# Nanobody mutations against a fungal BolA-like protein

The target is a BolA-like protein from Fungi incertae sedis.

Target sequence: MFAQLRQIARTSVPRASAQKLFYSTESMNAGEKLLFNKLKEQFTPSSLHVHDISGGCGSMYAIEIVSKNFEGLSLVKQHRLVTEFLAEDIKQMHGIQLKTSAK

Starting nanobody, numbered sequentially: QVQLQESGGGLVEAGGSLRLSCLGSGLVDSLNAMGWFRQAPGKEREFVASISWTGGRTNYADSVKGRFTISRDNAKNTVYLQMSSLKPEDTAVYYCAGMYLVGPFVWGQGTQVTVSS

Predicted complex (target, then binder):
């Protein structure tokens, strides 16, 4: 068994495995990417858009999120799930426009 | 519910100054922040400045930092934009915005600012 040789070859993982994150994140600023990644991990959405509408200041965002986690919930409750998850982030903002749906 | 009215726009020479006012009426205390956006012909509406309603925290677009100052007068339900060192590229319709912490923004009707070279 050549576990050491396999170990060495595995540590030289091809550049392809380090390829760029999805095209949807290439045009996003750092604040948008941070919120996008947090929401993606928490809600496993089928559709997610995060846009800084404050010209890059990070003080205002528009967020659209489609997630099965919202099934059976009223719009108010869907919004509450997102706003409670982002509670500390929202404290740093002047405003957020939020659109949620289950499908 | 909340209504916003801008005033103070006009024609000004490059290097000049102008102060915009935004009067809020209705349930203004329900807002989290107020601010200014602008739209030049053929361009998208863009953020200029904002100020929190209670805490006085301010944010500015990079293009106006050091030249524009946002301020507020709670007694008059009014937000001001003091514009200095104006440039022709500042020419736009300036819109006041009322911002709930979460929810749709409230917009004024806009006031024209024209900076001549």
């Amino acid at each position: 068994m050549f576990a050491q040789l396999r170990q060495i070859a595995r540590t030289s993982v091809p550049r392809a495995s380090a390829q760029k994150l999805f095209y949807s994140t290439e045009s996003m600023n750092a604040g948008e990417k941070l919120l996008f990644n947090k929401l993606k991990e928490q809600f496993t959405p089928s559709s997610l858009h995060v846009h800084d509408i404050s010209g890059g200041c990070g003080s205002m965002y528009a967020i659209e999120i489609v997630s099965k986690n919202f099934e059976g919930l009223s719009l108010v409750k869907q919004h509450r799930l997102v706003t409670e998850f982002l509670a500390e982030d929202i404290k740093q903002m002047h405003g957020i426009q939020l659109k949620t749906s289950a499908k | 519910q909340v209504q916003l009215q801008e005033s103070g726009g006009g024609l000004v020479e490059a290097g000049g100054s102008l102060r915009l006012s935004c009067l809020g009426s209705g349930l203004v205390d329900s807002l989290n922040a107020m601010g200014w956006f602008r739209q030049a012909p053929g361009k998208e509406r863009e953020f200029v400045a904002s100020i929190s309603w209670t805490g006085g925290r301010t944010n500015y677009a990079d293009s106006v930092k050091g030249r524009f100052t946002i301020s507020r007068d709670n007694a008059k339900n009014t937000v001001y934009l003091q514009m200095s060192s104006l440039k022709p590229e500042d020419t736009a319709v300036y819109y006041c915005a009322g911002m709930y912490l979460v929810g749709p923004f409230v917009w004024g009707q806009g006031t024209q600012v024209t900076v001549s070279s």

All structures and binding changes here are computed, not measured.

## Tyr100→Lys

How would binding shift if the binder took on Tyr100→Lys? It would probably stay about the same. Both side chains in this CDR3 position only graze target His94, Gly95 and Ile96, so there seems little to lose. The starting design remains the baseline.

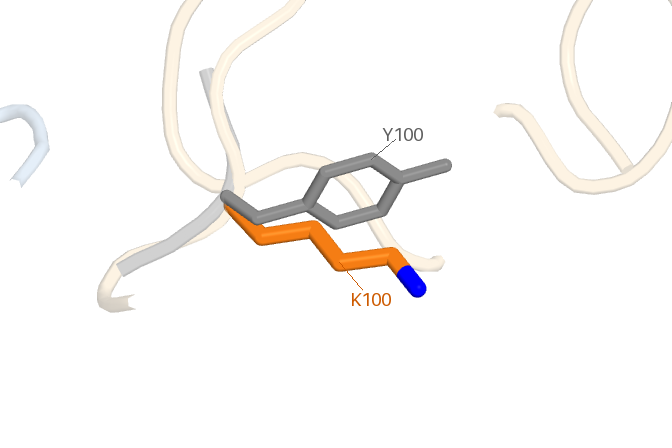
Tyr100→Lys, old side chain gray and new orange, with no target residue (blue in other close-ups) near enough to draw. These views use one predicted model apiece and draw its polar contacts as dashes; the text counts only contacts that most of the models share.

## Ser50→Gln

Does Ser50→Gln improve binding? No, predicted binding is worse. Ser50, in CDR2, hydrogen-bonds to target His94, but the mutant cannot be placed reliably. Glutamine can also form hydrogen bonds, so its length may be the problem.

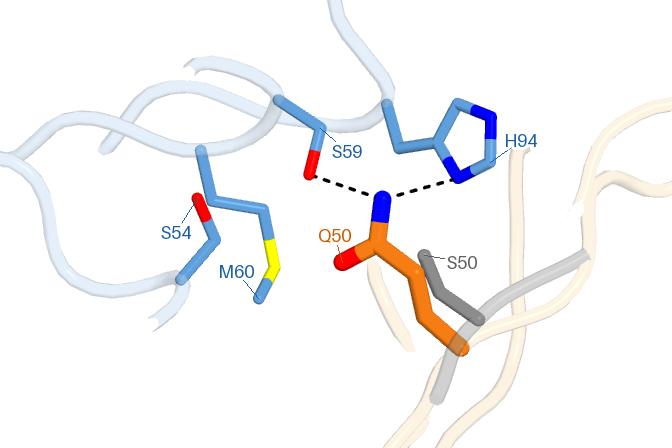
Ser50→Gln with target Ser54, Ser59, Met60 and His94.

## Asn32→Val and Val102→Ile

Would Asn32→Val with Val102→Ile be an upgrade? No, it is a predicted downgrade, with an uncertain pose. Valine cannot make the side-chain hydrogen bond from CDR1's Asn32 to the target's His94 backbone. Isoleucine adds bulk where Val102 already meets target Thr83, Ile96 and Leu98. Either could be responsible.

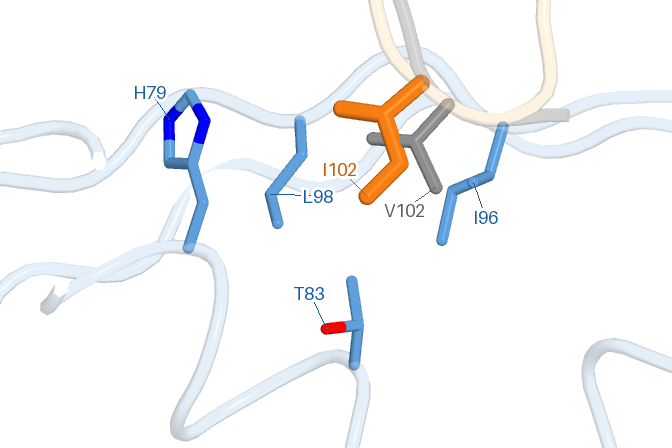
Val102→Ile, laid onto the earlier pose, with target His79, Thr83, Ile96 and Leu98.

## Val102→Trp and Gly103→Leu

Does a design with Val102→Trp and Gly103→Leu bind better or worse than the baseline? Worse, by prediction, and no dependable pose emerges. Binder Gly103 pairs backbone to backbone with target Ile96, in a strand. Enlarging both it and Val102 may hold the chains too far apart.

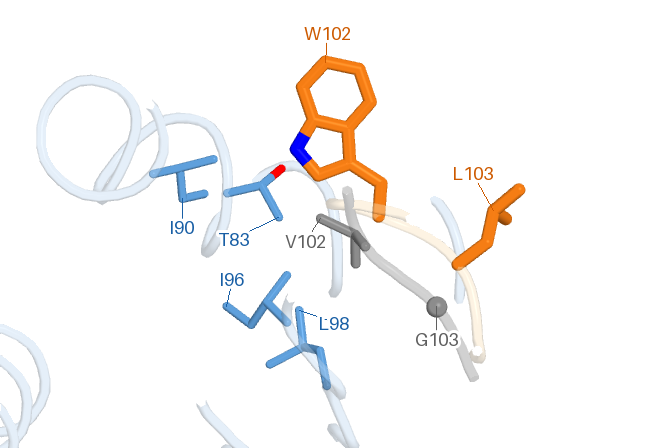
Val102→Trp and Gly103→Leu with target Thr83, Ile90, Ile96 and Leu98.

## Tyr100→Asn and Gly103→Tyr

Would you keep Tyr100→Asn with Gly103→Tyr, or drop it? Drop it, as modelled binding suffers and the pose is unclear. Tyr100 makes little contact, whereas a ring at 103 could obstruct the backbone bond to target Ile96. The two effects cannot be separated here.

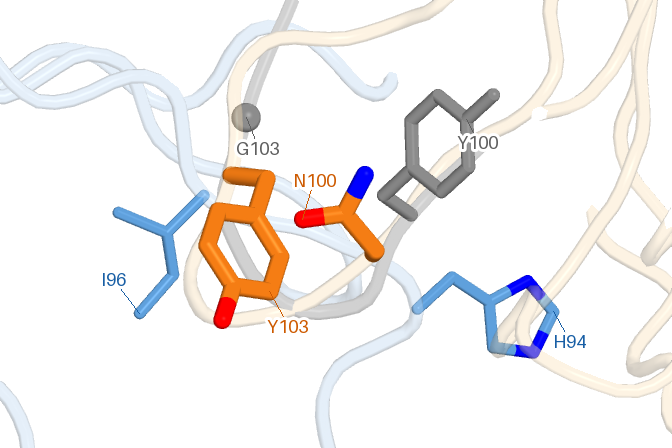
Tyr100→Asn and Gly103→Tyr with target His94 and Ile96.

## Tyr100→Phe

Is Tyr100→Phe predicted to give the better binder? No, it is comparable. Without the hydroxyl, the ring still just brushes target residues 94 to 96. Binder Arg57 gains contact with target Gln92 and hydrogen bonds to Gln92 and His94, to no net benefit. The baseline stands.

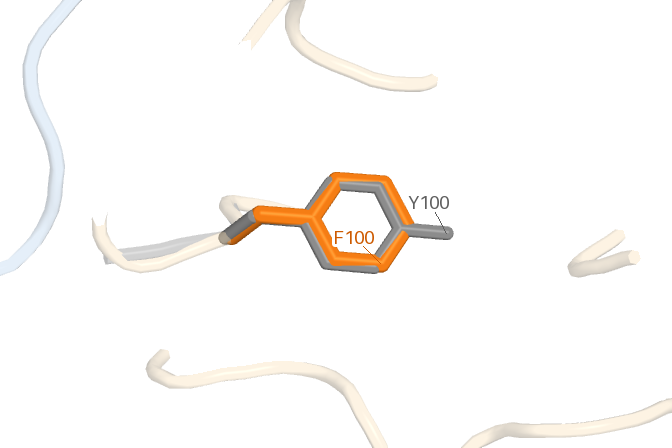
Tyr100→Phe, the old binder laid onto the new pose, with no target residue near enough to draw.

## Phe105→His

What would Phe105→His do to binding? It would likely weaken it. Phe105, in CDR3, rests against target Ile53, Met60 and Gln97, while the mutant has no trustworthy placement. Histidine keeps a ring, but its polarity probably suits this largely hydrophobic patch poorly.

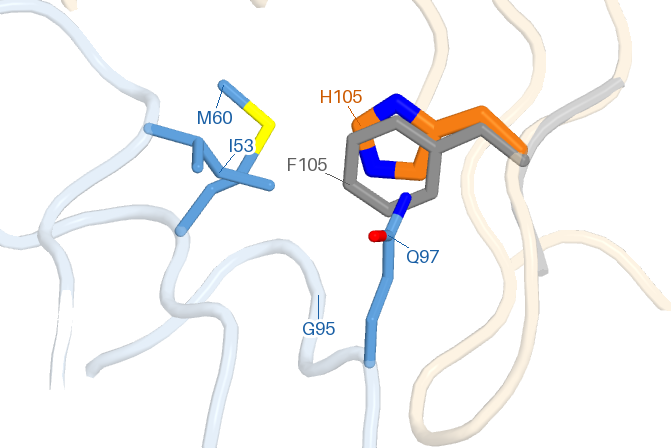
Phe105→His, laid onto the earlier pose, with target Ile53, Met60, Gly95 and Gln97.

## Phe105→Ser

Does Phe105→Ser help the binder hold the target? No, computed binding falls and the pose is unresolved. Small, polar serine would leave uncovered much of the surface that phenylalanine buries on target Ile53, Met60 and Gln97.

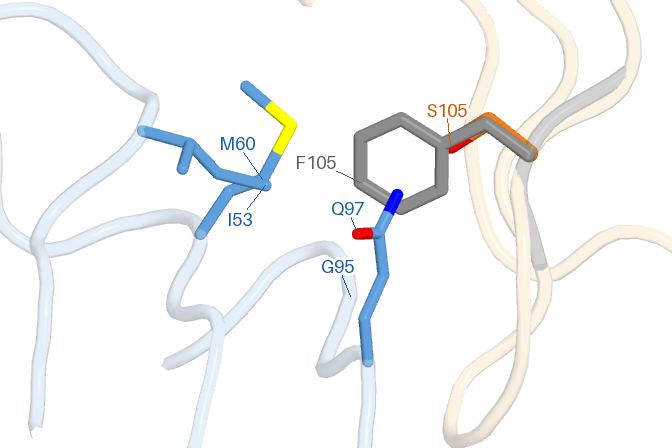
Phe105→Ser, laid onto the earlier pose, with target Ile53, Met60, Gly95 and Gln97.

## Tyr100→Asp

Suppose Tyr100→Asp is swapped in: is that an upgrade? No, the prediction is a downgrade, with no reliable pose. Tyrosine's faint contacts with target residues 94 to 96 do not explain this. Since lysine and phenylalanine are tolerated, aspartate's negative charge or its effect on the loop's shape may matter.

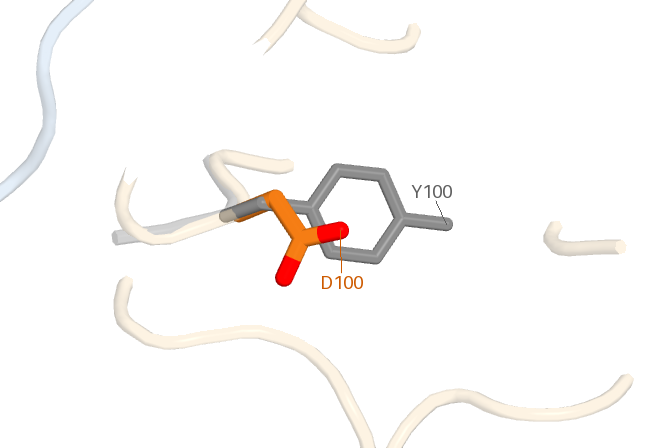
Tyr100→Asp, laid onto the earlier pose, with no target residue near enough to draw.

## Ser52→Ala and Phe105→Ile

How does a design with Ser52→Ala and Phe105→Ile compare with the baseline? Predicted binding improves, and both mutations carry forward. Ala52, in CDR2, lies against target His94 as serine does. Ile105 gives up target Ile53 but keeps Met60 and Gln97, and its backbone now hydrogen-bonds to Gln97.

Elsewhere, binder Arg57 gains hydrogen bonds to target Gln92 and His94, and framework Phe47 loses target Met60. This design alone cannot divide the credit between the mutations.

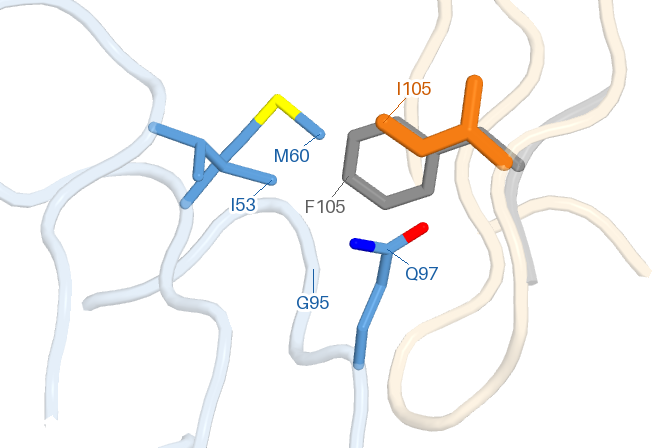
Phe105→Ile with target Ile53, Met60, Gly95 and Gln97.

## Met99→Ile

Keep Met99→Ile or drop it? Keep it: modelled binding improves, making this the new baseline. Both residues in this CDR3 position touch target Met60, but branched isoleucine is less flexible and may fit more snugly. Binder Phe47 regains Met60, while Arg57 loses its bond to the target's Gln92 backbone.

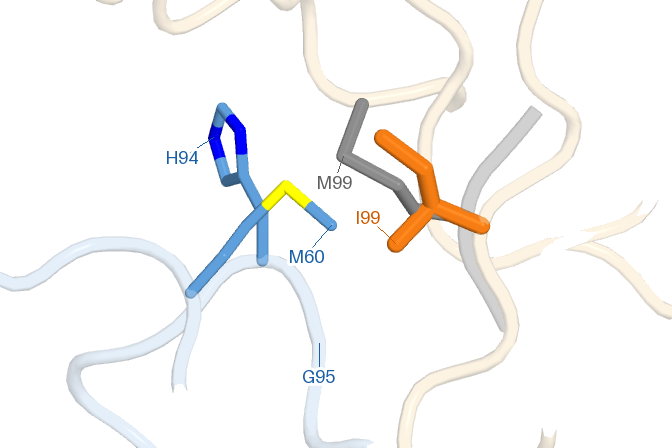
Met99→Ile with target Met60, His94 and Gly95.

## Ile105→Phe

Is the Ile105→Phe design predicted to bind better? No, it is predicted worse. The ring recovers target Ile53, and binder Arg57 again bonds to target Gln92, but the backbone bond from 105 to target Gln97 disappears. This reversal isolates isoleucine's advantage in the current baseline: its smaller size may let the backbone approach the target strand.

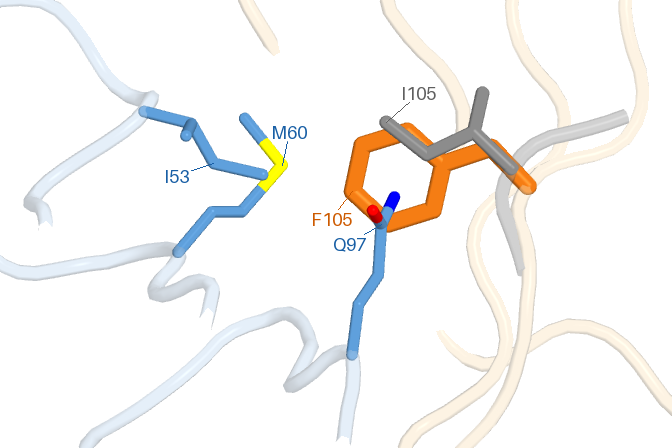
Ile105→Phe, the old binder laid onto the new pose, with target Ile53, Met60 and Gln97.

## Ile51→Asn

How would binding respond to Ile51→Asn? It would probably not shift. Either residue in this CDR2 position only skims target His94, so the change in polarity appears to matter little to the interface. The baseline keeps isoleucine.

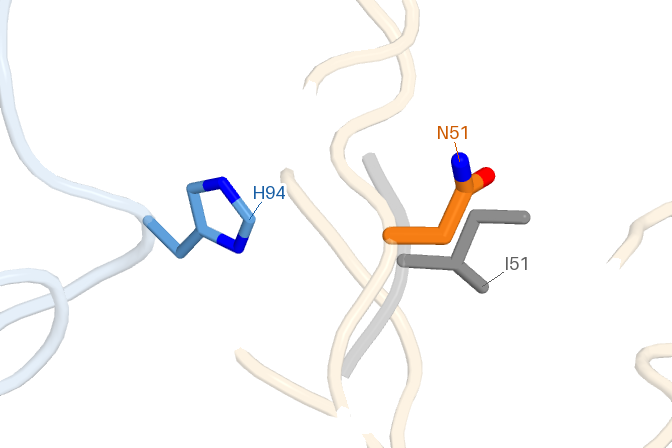
Ile51→Asn with target His94.

## Ile99→Gln

Does Ile99→Gln strengthen binding? No, predicted binding is far worse, and the pose becomes uncertain. Ile99 sits against target Met60, where a polar amide would be costly to bury without a partner. Glutamine is close to methionine in size, which points to polarity as the likely cause.

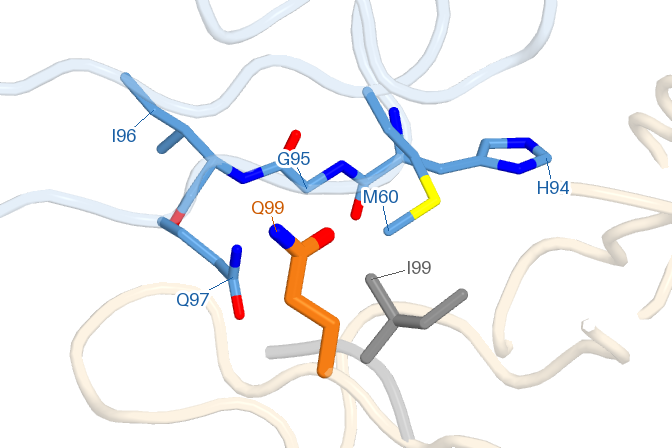
Ile99→Gln, laid onto the earlier pose, with target Met60, His94, Gly95, Ile96 and Gln97.

## Ala52→His and Ile105→Gln

Would Ala52→His with Ile105→Gln be a step up? No, it is a large predicted step down, with no credible placement. Histidine may crowd target His94, which Ala52 already touches. Glutamine brings a polar group toward target Met60, echoing the earlier polar substitutions at 105. Neither mutation can be blamed alone.

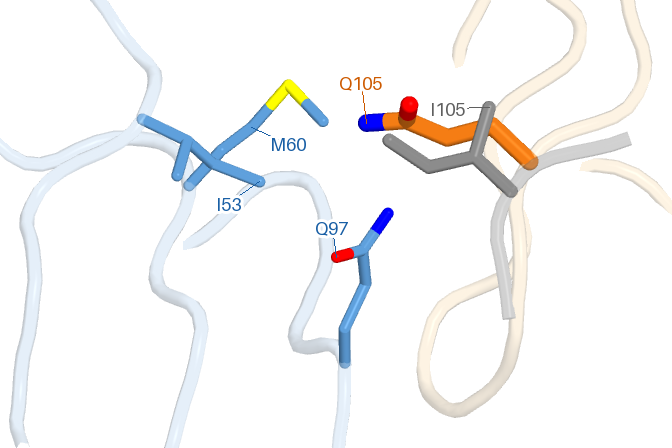
Ile105→Gln with target Ile53, Met60 and Gln97.

## Ser50→Asp

Does Ser50→Asp leave the binder better or worse than the baseline? Far better, by prediction, and it carries forward. Asp50 keeps serine's hydrogen bond to target His94, presses against that residue and adds a bond to target Ser59. Binder Arg57 also settles against His94, while binder Asn59 loses touch with target Ser59.

Aspartate is shorter than the glutamine tried earlier, and its carboxylate seems well placed to accept both bonds. Its charge could help further if His94 is protonated.

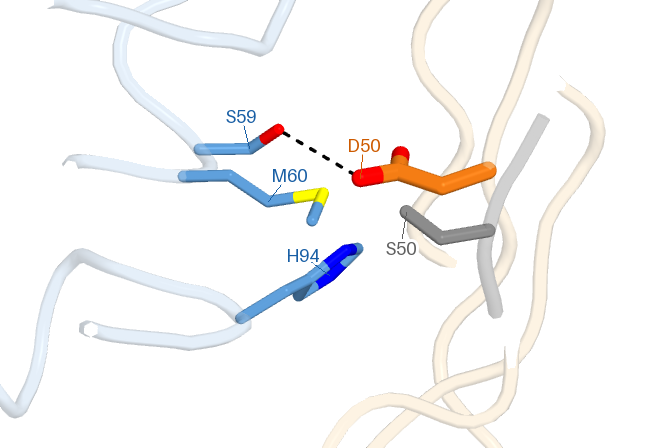
Ser50→Asp with target Ser59, Met60 and His94.

## The resulting design

The best design overall carries Ser50→Asp, Ser52→Ala, Met99→Ile and Phe105→Ile. It is predicted to bind far better than the start, and its interface is modelled with confidence.

Final sequence: QVQLQESGGGLVEAGGSLRLSCLGSGLVDSLNAMGWFRQAPGKEREFVADIAWTGGRTNYADSVKGRFTISRDNAKNTVYLQMSSLKPEDTAVYYCAGIYLVGPIVWGQGTQVTVSS

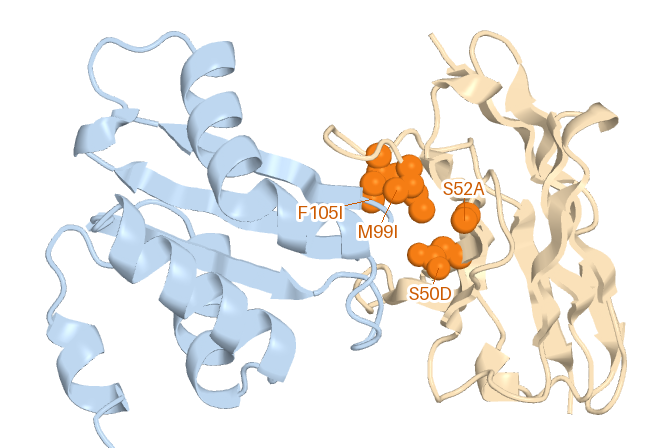
The whole final complex, target pale blue and binder pale orange, with side chains that differ from the start as orange spheres.

## What this target wants

The predictions favor a binder that surrounds the target's His94 loop residue. Binder Asp50 hydrogen-bonds to it and to target Ser59, Asn32 bonds to its backbone, and Ala33, Ala52, Arg57 and Ile99 lie against it. A short acidic side chain does best at 50, and a small one suits 52.

Around target Met60, they favor hydrophobic side chains: framework Phe37, with isoleucine at 99 and 105. Along the target strand, binder Leu101 and Gly103 pair with the Ile96 backbone, and the Ile105 backbone bonds to Gln97. Leu101 and Val102 also cover the target's helix residues Ile90 and Thr83, respectively.

The predictions argue against polar residues at binder positions 99 and 105, glutamine at 50 and aspartate at 100, although 100 accepts lysine or phenylalanine and 51 accepts asparagine. Replacing Asn32 or enlarging 52, 102 or 103 also looks unfavorable, though those changes appear only in paired mutations.